# Swapping residues in an antibody Fv against glutaredoxin 3

Glutaredoxin 3 is a small redox protein with a thioredoxin fold. The modelled site covered its active-site loop, the helix that follows it and a neighbouring helical surface.

Target sequence: MANVEIYTKETCPYCHRAKALLSSKGVSFQELPIDGNAAKREEMIKRSGRTTVPQIFIDAQHIGGCDDLYALDARGGLDPLLK

Starting Fv: VH: QVQLQQSGAELARPGASVKLSCKASGYTSRTDYANWVKQRTGQGLEWIGEILPYIGITYYNEKFKGKATLTADKSSSTAYMQLSSLTSEDSAVYFCTRYDIFTGDGYDAKEYWGQGTLVTVSA VL: QAVVTQESALTTSPGETVTLTCRSSTGAITTDNDVNWVQEKPDHLFTGLIGGNNNRVPGVPARFSGSLIGDKAALTITGAQTEDEAIYFCALWIGNRYVFGGGTKLTVL

Computed backbone of the complex, before any changes:
């Protein structure tokens, strides 16, 4: 079972869409909210090189944001990573 | 350019179910989300939920779980909403909207609305 | 429960600049939000105007602009026209749903 992590904010409409795709694959994931948490936000930036949410990691590999996750799935690359 | 055509008005009795449709024509993509919005007369707008028709992923406003069921037929580019166990509270105009998660610019700057479907629940 | 508040009504004149505001009960609206503005004209004619706080939908006249002012989102119409008489809604994602404001009826006299 892959280790899936997702950084999120409550104000982000793309975060629930990324979570929905992951859930549709039957996987669980660790949600890492950055709302009001400067340390967690800095952690996301350091790991991803990006300042926006969501940011998805699978087995510590940076996948990207919601659009990156959906693009990966569309080309058949997501399922192999989730095994 | 996407055009959204919704099904015609519905007159139903309390306790019945209705199924509304929203057909997209013109250019659509695998990442187009269909949303449903409720407008009661003299009241504002309530978001019901969304569906990604290509793979059937749904997300609901908790208020409408159990009331609304979203489905889609990707071959016809049609989204559906079934309203169950109808009451007078369900009398409203229902709109479908579409926007695309893959715009190339991040956020959905494209937003299209259907013409609305009137649902009247009358004893 | 989250509430999004807009002015109930505003009146302006052709050629004037008018600003509509949108406030969230859950806190300040910031660049972390994704505010949408939608116009409703008679017979339930809805047209998207602004998404992502300040991105104009293609085909929307340049006189419409979105911004953040203080703790609120704002829709500004620079040089209002008589056809801009309509009801304007804002919407933003709050936690687990989109929440619409109550709408502002704009009268252009």
């Amino acid at each position: 079972m892959a280790n899936v992590e997702i950084y999120t904010k409550e104000t982000c409409p793309y975060c629930h869409r990324a979570k929905a795709l992951l859930s549709s694959k039957g996987v669980s994931f660790q949600e890492l909210p950055i709302d009001g948490n400067a340390a967690k936000r800095e952690e996301m930036i350091k790991r991803s090189g990006r300042t926006t949410v969501p940011q998805i990691f699978i087995d510590a590999q940076h996948i990207g944001g919601c659009d990156d996750l959906y693009a990966l799935d569309a080309r058949g690359g997501l399922d192999p990573l989730l095994k | 350019q996407v055009q959204l055509q919704q099904s015609g008005a519905e007159l139903a009795r309390p306790g019945a179910s209705v199924k509304l449709s929203c057909k997209a024509s013109g250019y659509t993509s695998r990442t187009d989300y269909a949303n449903w919005v409720k407008q009661r007369t003299g009241q504002g707008l309530e978001w019901i939920g969304e569906i990604l028709p290509y793979i059937g992923i749904t997300y609901y406003n908790e208020k409408f779980k159990g009331k609304a069921t979203l489905t889609a037929d990707k071959s016809s580019s049609t989204a559906y909403m079934q309203l169950s166990s109808l009451t007078s509270e369900d009398s409203a105009v229902y709109f479908c909207t579409r926007y695309d998660i893959f715009t190339g610019d991040g956020y959905d700057a494209k937003e299209y609305w259907g013409q609305g479907t009137l649902v009247t629940v009358s004893a | 429960q989250a509430v999004v508040t807009q002015e109930s009504a505003l009146t302006t004149s052709p050629g004037e600049t008018v600003t509509l505001t949108c406030r969230s009960s859950t806190g300040a609206i910031t660049t972390d939000n994704d505010v949408n503005w939608v116009q409703e004209k008679p017979d339930h004619l809805f047209t998207g105007l602004i998404g992502g706080n300040n991105n104009r939908v293609p085909g929307v006249p340049a006189r419409f602009s979105g911004s953040l002012i203080g703790d609120k989102a704002a829709l500004t119409i620079t040089g209002a026209q008589t056809e801009d008489e309509a009801i304007y809604f804002c919407a933003l994602w709050i936690g687990n749903r989109y929440v619409f404001g109550g709408g502002t009826k704009l009268t252009v006299l």

Every structure and binding outcome here was computed, and none was checked by experiment. H: and L: mark the binder's heavy and light chains, each numbered sequentially, and residues without a prefix are the target's.

At the start, the light chain met the stretch from Lys9 to His16, while the heavy chain lay across Tyr14, Arg17 and Tyr70. H:Glu50 formed a salt bridge with Arg17 and a hydrogen bond to His16. Each step was built on and compared with the parent, the best design up to that point.

## Step 1: H:Tyr107His

H:Tyr107 in CDR-H3 rested against Tyr14. Swapping it for histidine left predicted affinity about the same, and the parent stayed. The smaller ring made no lasting target contact, suggesting that this aromatic pairing contributed little.

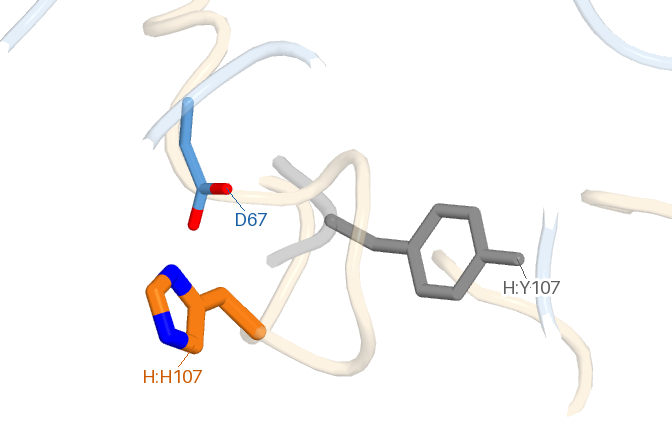
H:Tyr107His near Asp67, with the old binder laid onto the new pose, the old side chain gray, the new one orange and target residues blue. Each close-up shows one of several predicted models, with close polar atoms joined by dashes; the discussion ignores those that don't recur across predictions.

## Step 2: L:Asn33Tyr

L:Asn33 in CDR-L1 only grazed Thr11. Tyrosine came out level in the prediction and was not kept. Its ring did pack against Thr11, but the added contact apparently brought no net benefit.

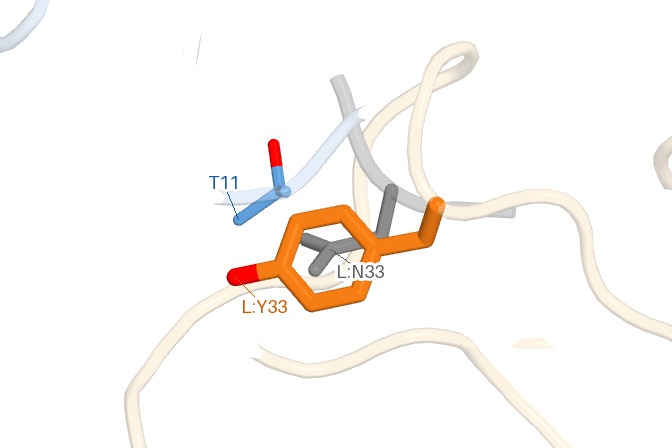
L:Asn33Tyr beside Thr11.

## Step 3: L:Asp32Asn

L:Asp32 in CDR-L1 lay against Lys9, formed a salt bridge with it and made a backbone hydrogen bond to Thr11. The asparagine variant was predicted to bind far worse and was dropped. It could not be placed reliably on the target. Since the two side chains are similar in size, the charge probably mattered in this parent's pose.

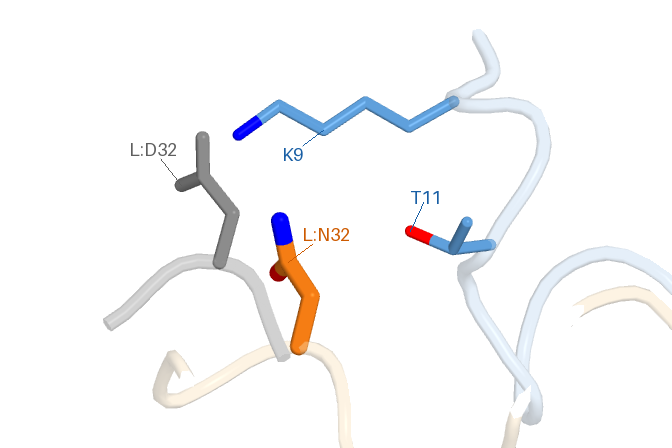
L:Asp32Asn with Lys9 and Thr11.

## Step 4: H:Leu52Ile

H:Leu52 in CDR-H2 touched Tyr70. With isoleucine, the design came out far ahead in the prediction and became the parent.

H:Ile52 reached both Arg17 and Tyr70, and the pose shifted. H:Tyr54 now leaned on Tyr70 and hydrogen-bonded to Asp73, and H:Tyr33 met Tyr14, while H:Ile57 left Ser24 and H:Phe102 left Asp67. Branching closer to the backbone may have let CDR-H2 seat better across the two helices.

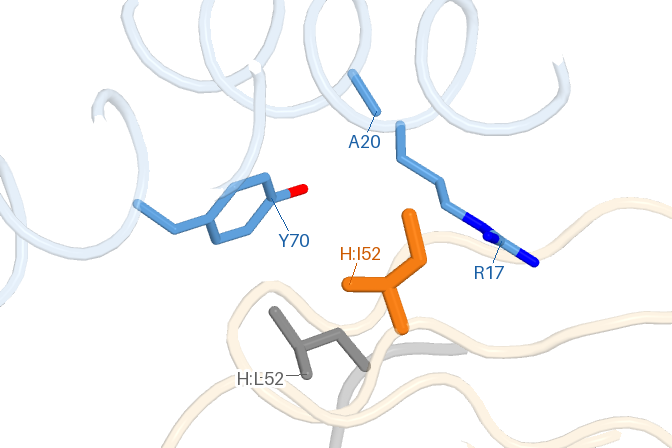
H:Leu52Ile among Arg17, Ala20 and Tyr70.

## Step 5: H:Ile101Leu and L:Asp34Tyr

H:Ile101 in CDR-H3 contacted Asp67, and L:Asp34 in CDR-L1 contacted Pro13. With leucine and tyrosine in their places, predicted affinity was far lower, and both were discarded. No dependable pose emerged. Tyrosine may have crowded the active-site loop, but its effect could not be separated from the leucine's.

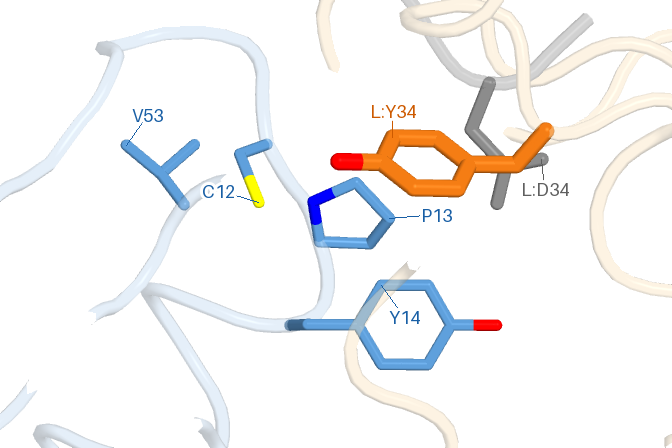
L:Asp34Tyr with Cys12, Pro13, Tyr14 and Val53.

## Step 6: H:Ile57Thr

H:Ile57 in CDR-H2 now just brushed Ala20. Threonine was predicted to bind better and was carried forward. It sat against Ala20, while H:Tyr54 gained Leu21 and H:Ile55 gained Ser24. The smaller side chain plausibly let the whole loop settle closer to this helix.

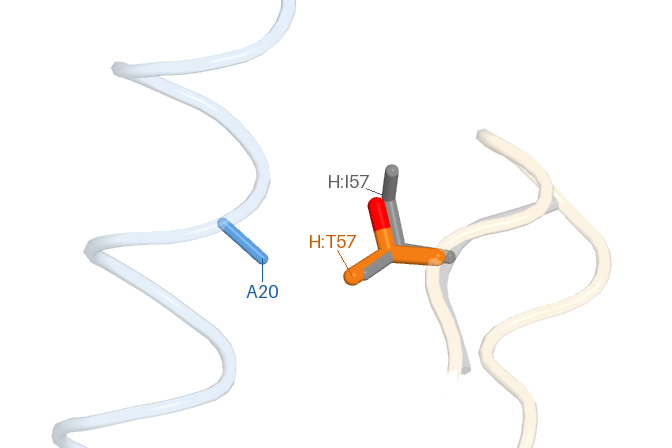
H:Ile57Thr beside Ala20.

## Step 7: H:Tyr99His

H:Tyr99 in CDR-H3 made glancing contact with Tyr14 and Arg17. Histidine was expected to hurt binding, so the parent stood. H:His99 held no steady contact, and H:Tyr54 lost Leu21. There were gains elsewhere, including a hydrogen bond from H:Tyr33 to Arg17, so the contacts did not clearly explain the decline.

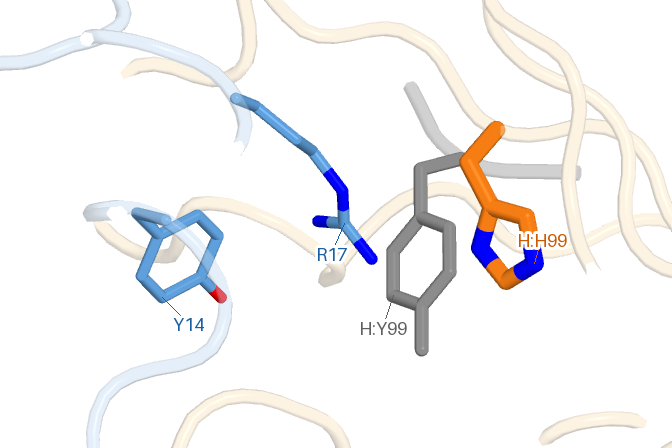
H:Tyr99His with Tyr14 and Arg17.

## Step 8: L:Trp93Tyr

L:Trp93 in CDR-L3 covered Thr11, Cys12, Pro13 and His16. Tyrosine came out behind in the prediction and was set aside. It touched the same residues and added a hydrogen bond to His16, but the backbone hydrogen bond between L:Gly95 and Glu10 disappeared. The broader indole may have held the two loops in register.

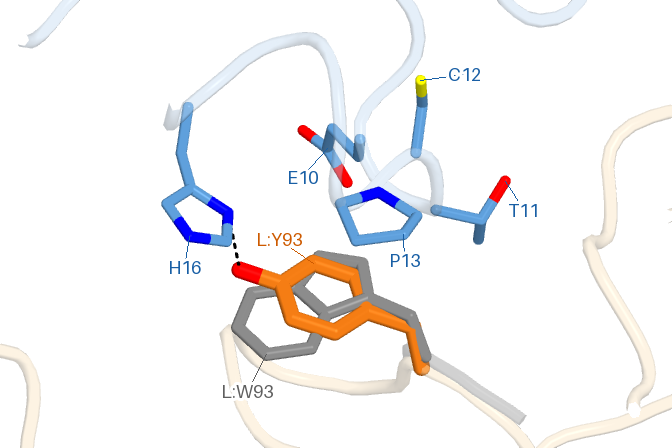
L:Trp93Tyr with Glu10, Thr11, Cys12, Pro13 and His16.

## Step 9: H:Ile52Tyr and H:Ala109Ser

H:Ile52 spanned Arg17 and Tyr70, whereas H:Ala109 in CDR-H3 scarcely reached Tyr14. Together, the swaps were predicted to destabilize the complex greatly, and neither was kept.

H:Tyr52 retained only Tyr70, and H:Ser109 had no stable partner. The pose moved, bringing H:Arg30 to Asp73 and H:Tyr33 to Tyr70 but pulling H:Tyr54 off Leu21, Tyr70 and Asp73. A ring too bulky for H:52 seemed the likelier cause, although the serine was never tested alone.

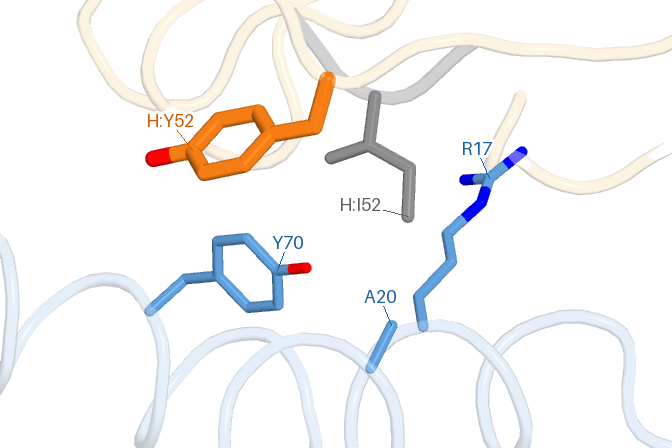
H:Ile52Tyr among Arg17, Ala20 and Tyr70.

## Step 10: L:Asn33Leu

In this parent, L:Asn33 packed against Thr11. Leucine made no appreciable difference to predicted binding and was not adopted. It only skimmed Thr52. L:Asp32 released Lys9 and Thr11, while L:Asp34 gained a salt bridge to the first and a hydrogen bond to the second, so one aspartate apparently covered for the other.

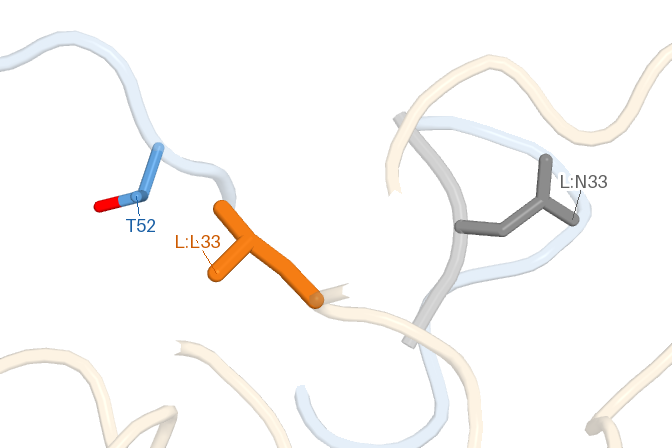
L:Asn33Leu near Thr52, with the old binder laid onto the new pose.

## Step 11: L:Trp93Pro

L:Trp93, still lying over Thr11, Cys12, Pro13 and His16, was swapped for proline. Predicted affinity was much lower, and tryptophan stayed. Proline reached only Pro13. It probably left too much of this surface uncovered, and its constrained backbone may also have distorted CDR-L3.

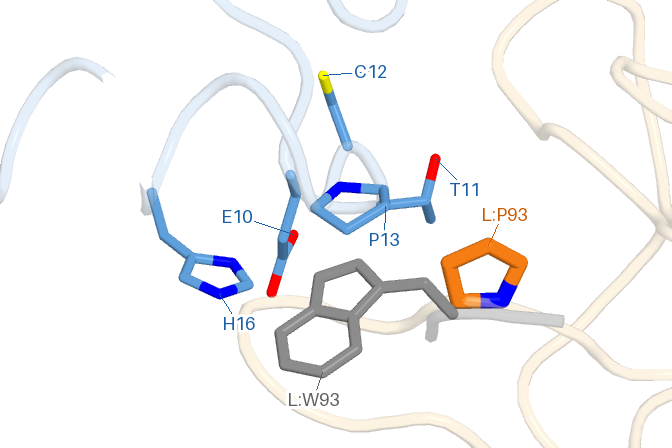
L:Trp93Pro with Glu10, Thr11, Cys12, Pro13 and His16.

## Step 12: H:Tyr33Phe and H:Tyr99Glu

H:Tyr33 in CDR-H1 rested on Arg17, and H:Tyr99 lightly touched Tyr14 and Arg17. The double swap was predicted to stabilize the complex and became the parent.

H:Phe33 packed against Arg17 and Tyr70, and H:Ile101 also picked up Tyr70. H:Glu99 formed a salt bridge with Arg17, and both packed against and hydrogen-bonded to Tyr14. A carboxylate offers arginine a charge partner, which neither tyrosine nor histidine does. That was a plausible source of the gain, but neither swap was isolated.

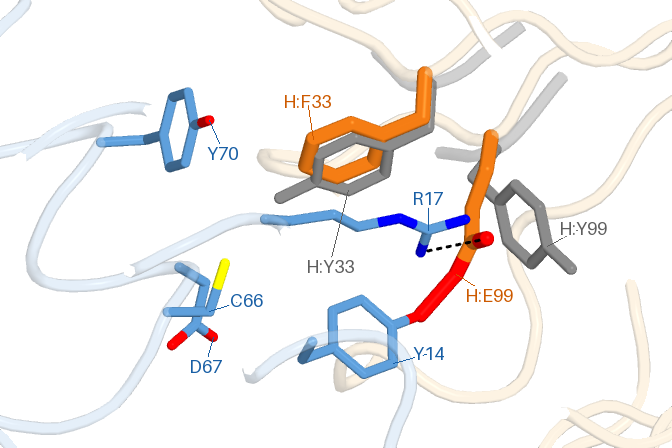
H:Tyr33Phe and H:Tyr99Glu with Tyr14, Arg17, Cys66, Asp67 and Tyr70.

## Step 13: H:Arg30Lys and H:Tyr54His

H:Arg30 in CDR-H1 had no lasting target contact, while H:Tyr54 lay against Leu21, Tyr70 and Asp73 and hydrogen-bonded to the aspartate. The variant with both swaps was predicted to bind worse and was dropped. H:Lys30 likewise found no partner. H:His54 kept Tyr70 and the hydrogen bond but lost the other packing, which may explain the result, though a part for the lysine could not be excluded.

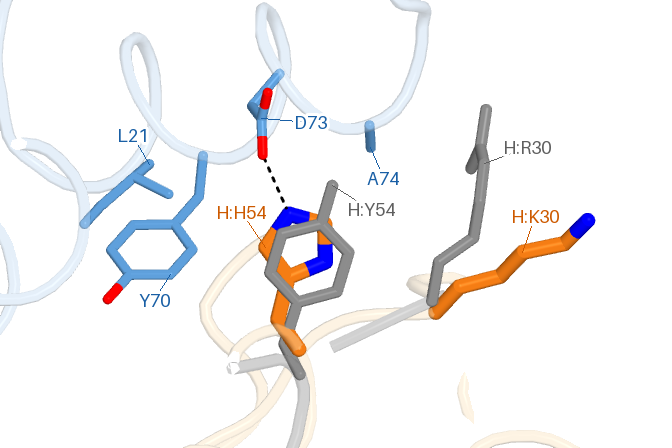
H:Tyr54His and H:Arg30Lys with Leu21, Tyr70, Asp73 and Ala74.

## Step 14: H:Tyr54Phe

This swap removed only the hydroxyl from H:Tyr54, the neighbour of Leu21, Tyr70 and Asp73. It came out far behind in the prediction, leaving the parent in place. Phenylalanine made no persistent contact, and H:Ile101 lost Tyr70. The hydrogen bond to Asp73 probably anchored the ring, consistent with the milder loss in the histidine variant, which preserved it.

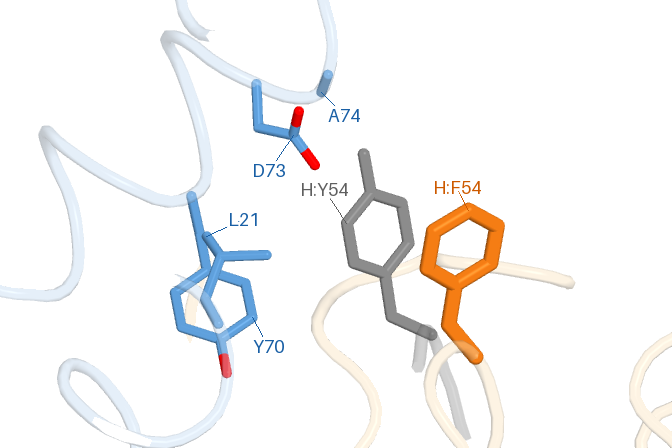
H:Tyr54Phe with Leu21, Tyr70, Asp73 and Ala74.

## Step 15: L:Asp32Asn

L:Asp32 still touched Lys9, but its salt bridge now went to Arg41. This time asparagine left predicted affinity essentially unchanged, and the aspartate was retained. L:Asn32 contacted Lys9 and Val53 and hydrogen-bonded to the Val53 backbone, while L:Asp34 gained a hydrogen bond to Tyr14. These contacts, or the remodelled heavy-chain interface, may have cushioned a swap that had been costly in step 3.

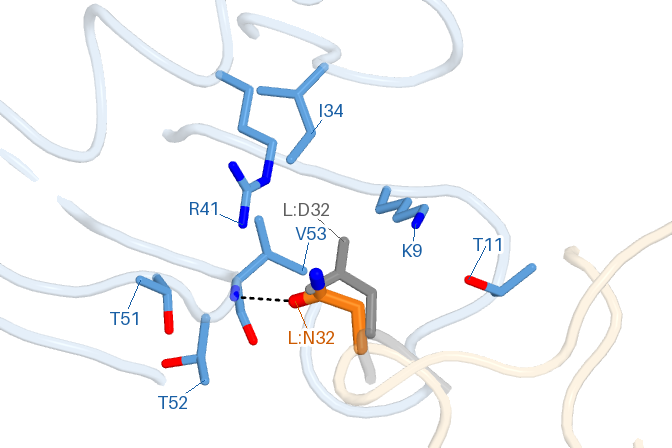
L:Asp32Asn with surrounding residues including Lys9, Thr11, Arg41 and Val53.

## Step 16: H:Phe33Arg and H:Tyr59Lys

H:Phe33 sat against Arg17 and Tyr70, and H:Tyr59 in CDR-H2 lay on His16 and hydrogen-bonded to its backbone. The pair of swaps was expected to hurt binding severely and was discarded. No reliable pose was found. Added positive charge near Arg17 and the loss of two aromatic rings were both plausible causes, and the swaps could not be judged separately.

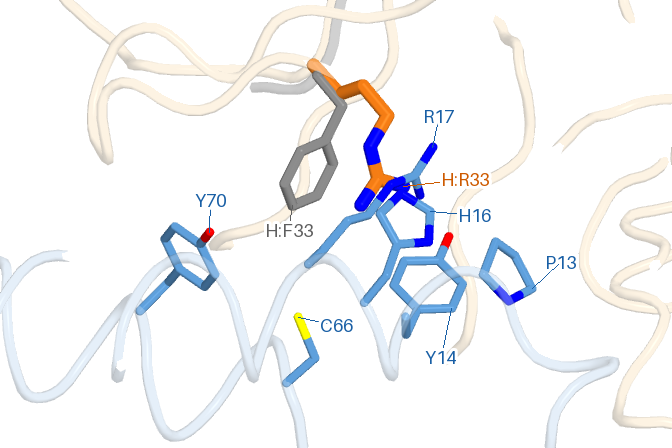
H:Phe33Arg laid onto the earlier design's pose, with residues including Tyr14, His16, Arg17 and Tyr70.

## Step 17: L:Asp34Glu

L:Asp34 leaned on Pro13. Glutamate was predicted to bind about equally well, so the parent remained. The longer acid reached Cys12 as well as Pro13, and L:Trp93 also gained Cys12, suggesting room for an extra methylene but little reward for it.

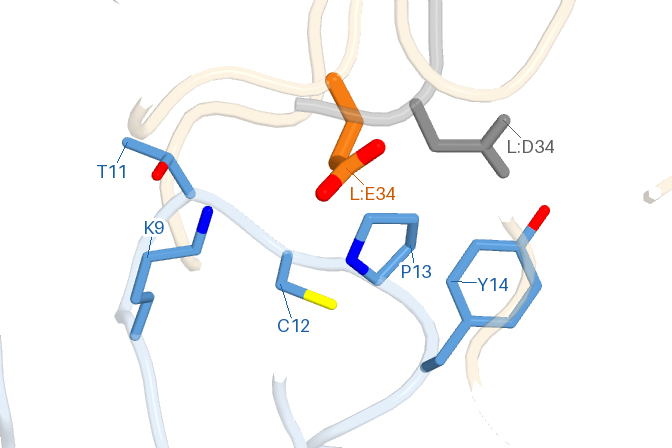
L:Asp34Glu with Lys9, Thr11, Cys12, Pro13 and Tyr14.

## Step 18: H:Arg30Ile

H:Arg30 still had no regular partner on the target. Isoleucine roughly tied with it in the prediction and was not taken up. It packed against Tyr70 and Ala74, perhaps too peripherally to matter.

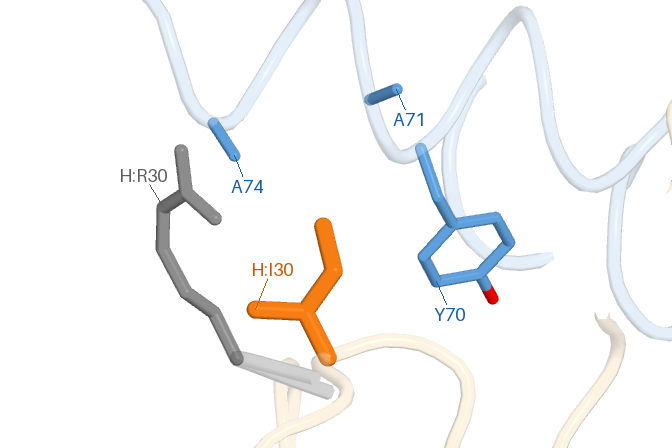
H:Arg30Ile with Tyr70, Ala71 and Ala74.

## The design with H:Tyr33Phe, H:Leu52Ile, H:Ile57Thr and H:Tyr99Glu

The best design was the one from step 12, with four heavy-chain swaps and the original light chain. It was predicted to bind far better than the starting Fv, and its interface was modelled with confidence.

Final Fv: VH: QVQLQQSGAELARPGASVKLSCKASGYTSRTDFANWVKQRTGQGLEWIGEIIPYIGTTYYNEKFKGKATLTADKSSSTAYMQLSSLTSEDSAVYFCTREDIFTGDGYDAKEYWGQGTLVTVSA VL: QAVVTQESALTTSPGETVTLTCRSSTGAITTDNDVNWVQEKPDHLFTGLIGGNNNRVPGVPARFSGSLIGDKAALTITGAQTEDEAIYFCALWIGNRYVFGGGTKLTVL

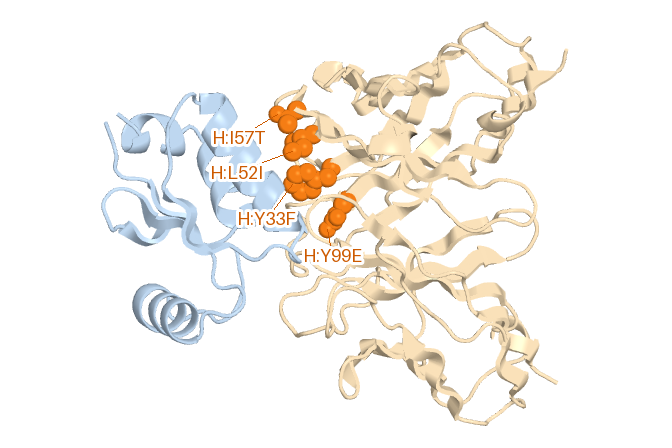
The final complex, with the target pale blue, the binder pale orange and side chains that differ from the start as orange spheres.

## What this target wanted from a binder

The predictions favored a close fit around Arg17 and Tyr70, with isoleucine at H:52 and phenylalanine at H:33 touching both, and glutamates at H:50 and H:99 pairing with the arginine. H:Phe33 and H:Glu99 were supported only as a pair, and H:Glu50 was never varied. Along the helices, they favored a small threonine at H:57 facing Ala20, and a tyrosine at H:54 that could both reach Leu21 and hydrogen-bond to Asp73. Over Pro13 and His16, they preferred the broad tryptophan ring at L:93.

The clearest things to avoid were removing the H:Tyr54 hydroxyl and shrinking L:Trp93. Tyrosine at H:52 or L:34, and basic residues at H:33 and H:59, also accompanied large predicted losses, though only in double swaps. The acid at L:32 mattered in the starting design but was dispensable later. The swaps tried alone at H:30, H:107 and L:33 were neutral, even where they added packing, so extra contact by itself did not promise higher predicted affinity.